Designing a minibinder against a clostridial Spo0A homolog

The target is the stage 0 sporulation protein A homolog from Clostridia.

Target sequence: MLNNKKILIVEDSRTIRLQIKIMLEHEGATVVEAGSEWGMLSKIEEFGIAVDLIIMDLVLHNEDGLKLIENLKMNPKYNNIPIIILTEKVALDSILEAKKLSIKCYLKKPVKKLELINRINSVLNISDIEA

Starting minibinder: SRERAIQDAIDDFVDAIVDQGMPAEDAVNDFLDALEELGFSLEEQRLLMLRAFKAVFDTYELNGDTERDADAKVNRIYYVAVRVLARRAAR

Structure prediction before any mutation:
């Protein structure tokens, strides 16, 4: 159960974003959507949102999402928000870059509900019984 | 009014980008110059630029772009704006 959790999805594919949104809303989460870095910042700044988790595509409009993650980690306003990376890449270089950022929480696309919820529960220290 | 002046600047930015095909750096600088003349701080300019980007995004969609294509176009302008704002912060 993800009741009272506010989760931001940053993914440029509307279809993938909607699939993830439905999975999370069925678990009781409040979902905020963005397709890009500017869209994400617009949502965060507009609402002053206390976001519990960011689910972010590694590649957004052919840009490297790891650079965005670096920027978030350096900003005191956002650096404590946990991040789950979505990736189609299984390339070792992308994994090594994520490890340099101390990020070991990623999911391979296409996203499966059970795997998503289990990973979110682990990142947020929520009981696995409900997943 | 101050809000009308903001909206006029946003409308000019949208026109420059979408209808006139002005280079993004020139349009961004023109917009930020207008906000500076209105007395907005650099932080306020950054926030108002996000509002202007939404107006550009909406206009691209009205003109027939898919959400993804409109978002991609605005995201490229956003990175230009980041560079311009960084330059202005260093002044």
């Amino acid at each position: 159960m993800l009741n009272n959790k506010k989760i931001l999805i940053v993914e440029d594919s509307r279809t993938i974003r909607l699939q993830i949104k439905i999975m999370l809303e069925h678990e009781g989460a409040t979902v905020v959507e963005a397709g890009s870095e500017w869209g994400m910042l617009s949502k965060i700044e507009e609402f002053g949102i206390a976001v519990d988790l960011i689910i972010m595509d590694l590649v957004l409009h052919n840009e490297d999402g790891l650079k965005l993650i670096e920027n978030l980690k350096m900003n005191p306003k956002y650096n404590n928000i946990p991040i789950i990376i979505l990736t189609e890449k299984v390339a070792l270089d992308s994994i090594l870059e994520a490890k340099k950022l101390s990020i070991k929480c990623y999911l391979k696309k296409p996203v499966k509900k059970l795997e998503l919820i289990n990973r979110i529960n682990s990142v947020l220290n929520i009981s696995d019984i409900e997943a | 009014s101050r809000e009308r002046a903001i909206q006029d600047a946003i409308d000019d930015f949208v026109d420059a980008i979408v209808d006139q095909g002005m280079p993004a750096e020139d349009a961004v600088n023109d917009f930020l110059d207008a906000l500076e003349e209105l007395g907005f701080s650099l932080e306020e300019q950054r926030l108002l630029m996000l509002r202007a980007f939404k107006a550009v995004f909406d206009t691209y969609e009205l003109n027939g772009d898919t959400e993804r294509d409109a978002d991609a176009k605005v995201n490229r302008i956003y990175y230009v704006a980041v560079r311009v704002l960084a330059r202005r912060a260093a002044r």

The structures and binding effects described here, however plausible, are computed predictions rather than measurements.

The first variant is L50Y/N75H. In the starting design, our initial template, L50 rests against the target's L41 and N75 against its S36 and W38. The pair comes out far behind in the prediction. No reliable bound arrangement emerges, perhaps because one or both rings crowd the interface.

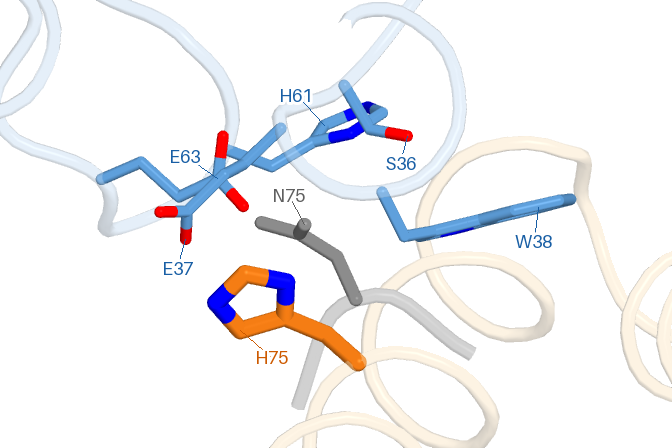
N75H near target S36, E37, W38, H61 and E63, with the old side chain gray, the new one orange and target residues blue. Dashes in these pictures mark polar contacts in a single prediction; the text follows the consensus of the predictions, so the two can differ.

Next is R46E/F53Y/F57P/D71H. R46 grazes target E45, both phenylalanines lean on target W38, and D71 hydrogen-bonds to target S36, W38 and H61. Binding is predicted to weaken sharply, and the placement is again uncertain. Proline could disrupt helix 3, and histidine removes an acidic hydrogen-bond acceptor, but the effects cannot be separated.

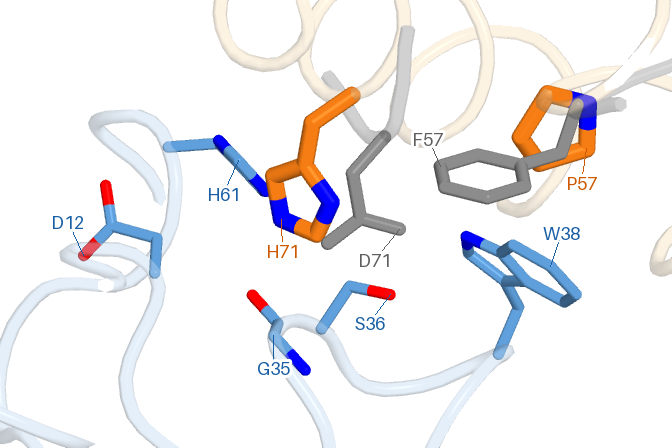
D71H and F57P, laid onto the template's pose, with target D12, G35, S36, W38 and H61.

L47F/F53A changes residues that touch target E45 and W38, respectively. This variant is expected to be a weaker binder. Both contacts persist, but the binder's Y78 loses its hydrogen bond to target E37. Alanine may also cover the tryptophan too thinly.

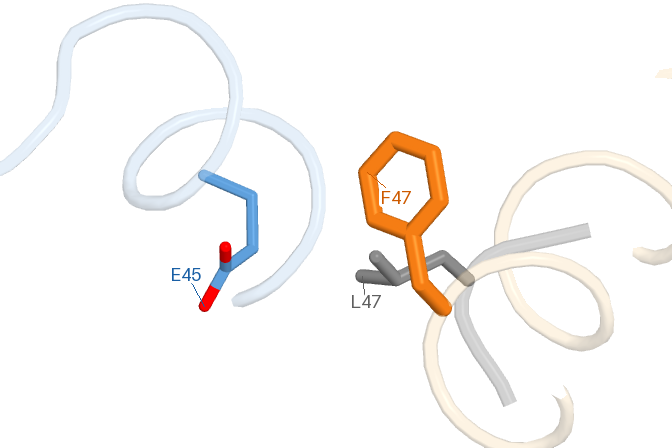
L47F beside target E45.

D71Y/V74M replaces the hydrogen-bonding aspartate and a valine lying against target W38. The prediction puts it far behind, with no trustworthy model of the complex. The larger side chains may not fit here.

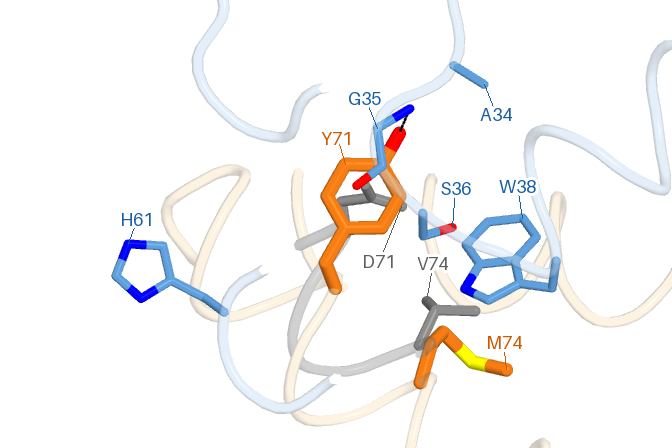
D71Y and V74M with target A34, G35, S36, W38 and H61.

In A72R/Y79K, the alanine starts out against target H61, while the tyrosine hydrogen-bonds to target E37 and touches E63. The variant comes out ahead in the prediction and becomes the template. R72 still contacts H61, K79 forms salt bridges with both glutamates, and the binder's N75 gains a hydrogen bond to E63. Positive charge probably suits this acidic surface.

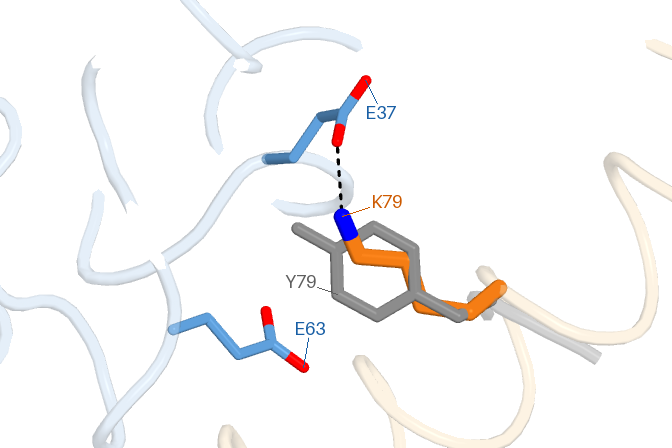
Y79K with target E37 and E63.

R68Q/D71E/K79H/V82K alters that new lysine, along with R68, which pairs with target D12, D71, which bonds to target S36, W38 and H61, and V82, which has no stable partner. These substitutions are predicted to strengthen binding, and all are carried forward.

Q68 hydrogen-bonds to the backbone of D12, while the binder's R72 takes over the salt bridge. E71 reaches the backbone of target G35 and S36 and keeps a bond to the serine. H79 hydrogen-bonds to target E63, and K82 pairs with target E37. The gain may come from better-distributed polar contacts, though no single substitution can be credited.

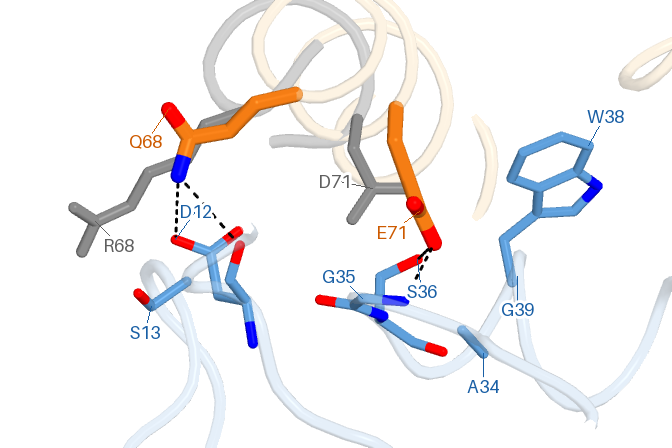
D71E and R68Q with target D12, S13, A34, G35, S36, W38 and G39.

E67K/R72K/V74I/Y78F comes next. On the target, E67 pairs with R17, R72 contacts D12 and H61, V74 touches W38, and Y78 hydrogen-bonds to E37 while lying across W38 and L41. A much weaker binder is expected. I74 and F78 keep their packing, but both salt bridges and the tyrosine's hydrogen bond disappear, which likely explains the drop.

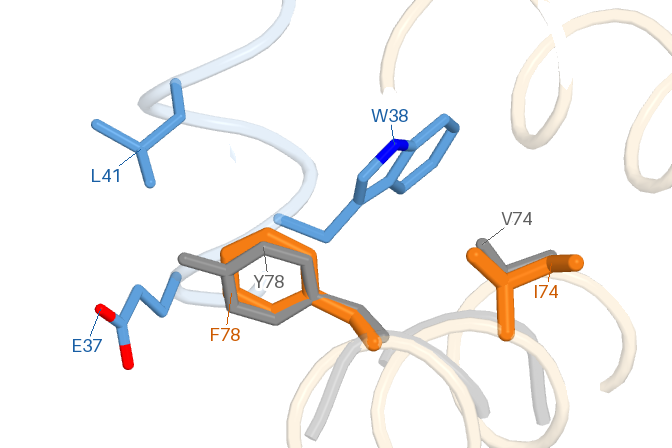
Y78F and V74I with target E37, W38 and L41.

R72L/Y78M puts hydrophobic side chains in place of the arginine at target D12 and the tyrosine at target E37. It falls far behind in the prediction. L72 finds no lasting partner, and M78 touches E37 and target W38 but gives up the hydrogen bond and target L41. The binder's R46 and E67 lose salt bridges too, suggesting a wider disturbance.

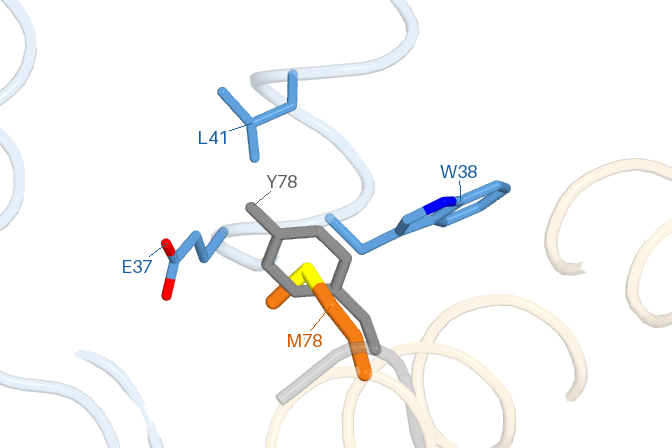
Y78M with target E37, W38 and L41.

E71D/N75S shortens the glutamate that bonds to target G35 and S36 and the asparagine that bonds to target E63 and the W38 backbone. Predicted binding is about unchanged, so the template stays. D71 hydrogen-bonds to S36 and W38, S75 only brushes the target, and the binder's R72 loses its salt bridge. The contacts do not explain why this costs so little.

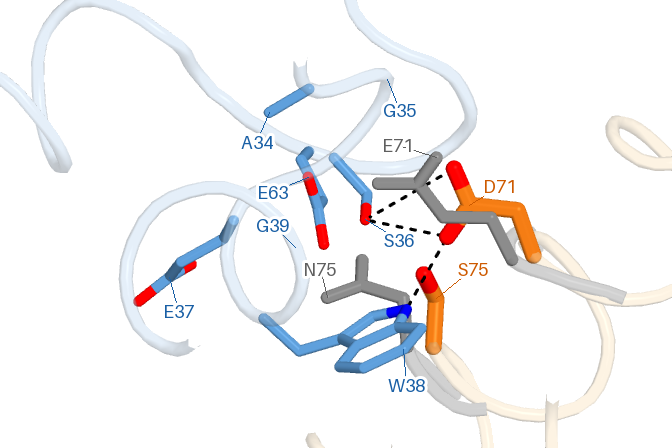
E71D and N75S with target A34, G35, S36, E37, W38, G39 and E63.

F53L/K54G changes neighbors that both touch target W38, with the lysine also reaching target F47. The result is expected to be a stronger binder and becomes the template. L53 still packs against the tryptophan, while G54 hardly meets it. No new contact explains the gain, though smaller residues might let W38 settle more comfortably.

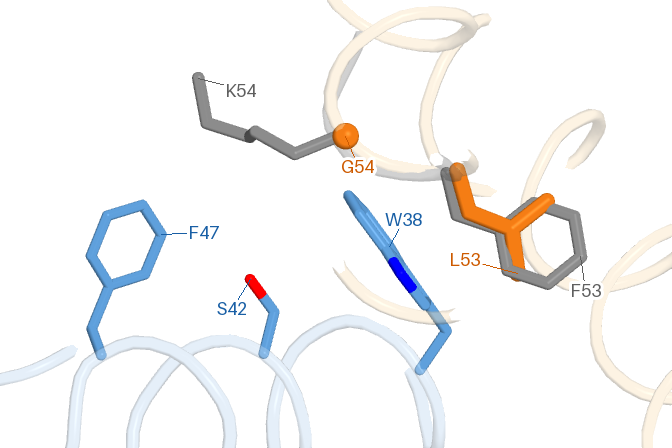
K54G and F53L with target W38, S42 and F47.

R51K/R72A/V74I/N75I replaces residues touching target E46, D12 and H61, W38, and S36, W38 and E63, in that order. Binding is predicted to weaken greatly. K51 and I74 preserve their contacts, but A72 disengages and I75 cannot supply asparagine's side-chain hydrogen bonds. The binder's Q68 and E71 also lose bonds to the target backbone, so the polar network seems to loosen broadly.

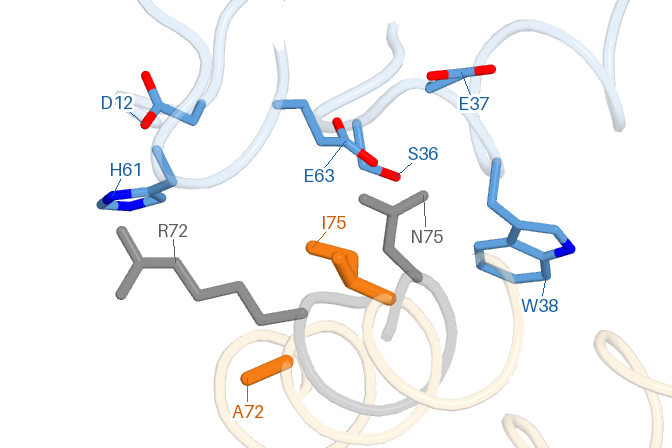
N75I and R72A with target D12, S36, E37, W38, H61 and E63.

R72T/N75L again swaps the arginine paired with target D12 and the asparagine bonded to target W38 and E63. The prediction places it far behind. T72 only skims target H61, L75 touches target S36 and E63 without hydrogen bonding, and the binder's Q68 and E71 lose the same backbone bonds. The shared pattern suggests that positions 72 and 75 help support their neighbors.

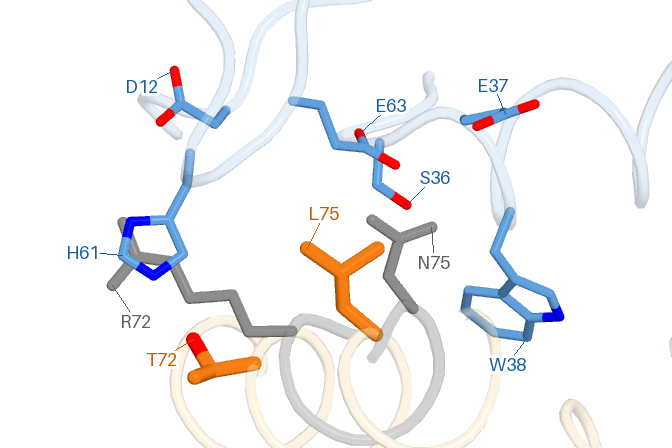
N75L and R72T with target D12, S36, E37, W38, H61 and E63.

E71D/I77V trims the glutamate at target G35 and S36 and an isoleucine with no regular target contact. It is expected to be a weaker binder. D71 keeps only a hydrogen bond to S36, and V77 stays out of the interface. Shorter reach may matter, but E71D was tolerated alongside N75S, so the valine could contribute.

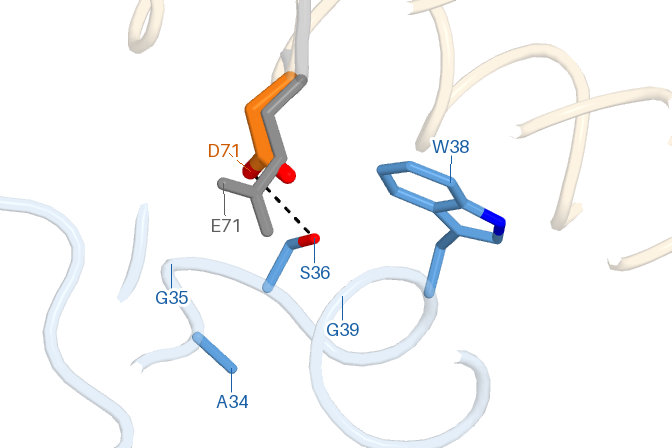
E71D with target A34, G35, S36, W38 and G39.

R46V/R72L removes arginines that form salt bridges with target E45 and D12. A large loss of binding is predicted. Neither replacement holds on to the target. The binder's E67 and Q68 pick up target K43 and R14, but these new partners apparently cannot make up for the missing charge pairs.

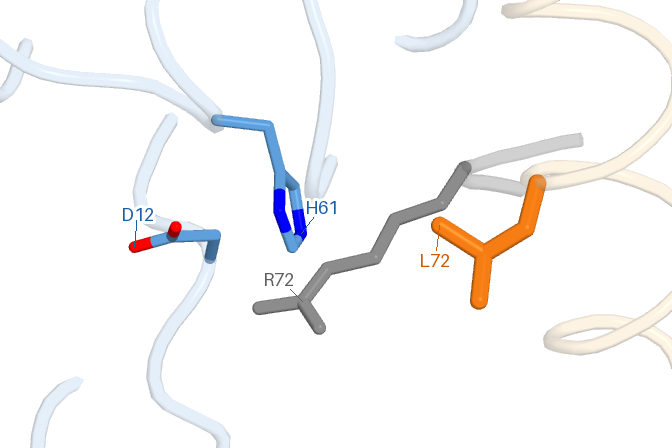
R72L with target D12 and H61.

R51Y/Y78F changes the arginine resting on target E46 and the tyrosine bonded to target E37. This variant comes out behind in the prediction. Y51 loses touch with the target, while F78 packs as before but lacks the hydroxyl for the hydrogen bond. Either loss could be responsible.

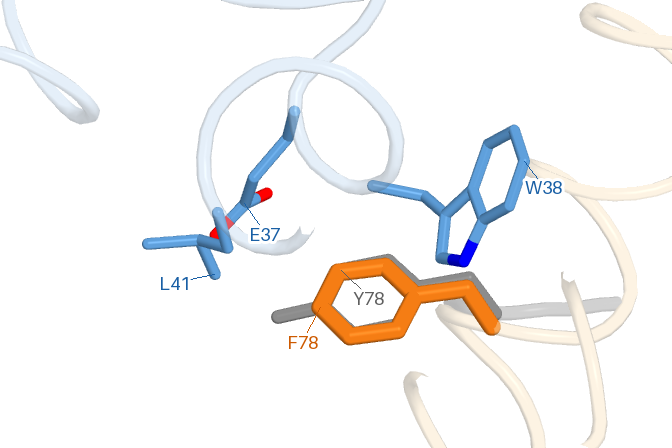
Y78F with target E37, W38 and L41.

F57L/E71F replaces a ring lying on target W38 and the glutamate bonded to target G35 and S36. It is expected to be a far weaker binder, and no dependable docking is found. As with histidine and tyrosine at position 71, a ring probably fits this polar site poorly, although each came with other substitutions.

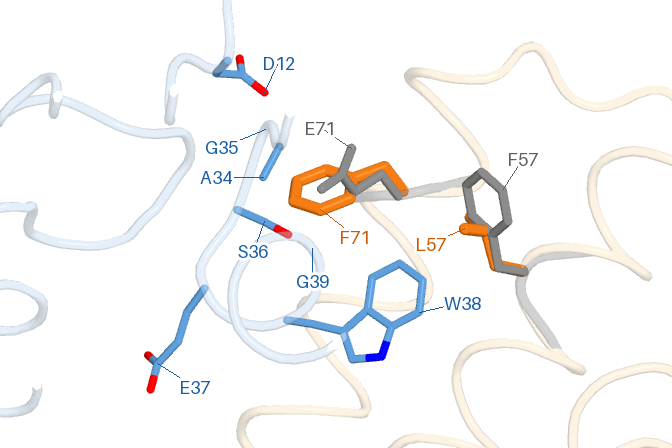
E71F and F57L, laid onto the template's pose, with target D12, A34, G35, S36, E37, W38 and G39.

The best design is therefore the F53L/K54G template, which differs from the start by F53L/K54G/R68Q/D71E/A72R/Y79H/V82K. It comes out far ahead of the starting design in the prediction, with a confidently modelled interface.

Final minibinder: SRERAIQDAIDDFVDAIVDQGMPAEDAVNDFLDALEELGFSLEEQRLLMLRALGAVFDTYELNGDTEQDAERKVNRIYHVAKRVLARRAAR

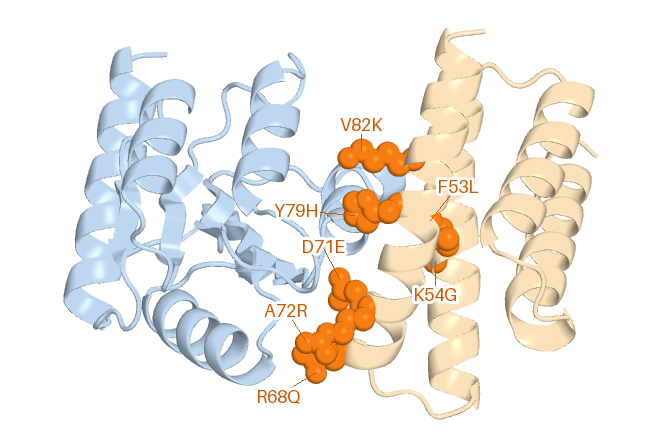
The final complex, with the target pale blue, the binder pale orange and side chains that differ from the start as orange spheres.

The predictions favor a hydrophobic cradle for target W38 and L41, built from the binder's L50, L53, F57, V74 and Y78, with leucine at 53 paired with glycine at 54. Around it, they favor polar partners for a largely acidic surface. These are arginine at 72 for target D12, arginine at 46 for E45, tyrosine at 78 and lysine at 82 for E37, and hydrogen-bonding residues at 75 and 79 for E63. Position 71 suits an acid, preferably glutamate, facing the target's G35 and S36, while Q68 reaches the D12 backbone.

The predictions disfavor rings at 71, bulkier residues at 75, replacing R72 and removing the Y78 hydroxyl. Every variant changes several residues at once, so these preferences rest on recurring patterns rather than isolated effects.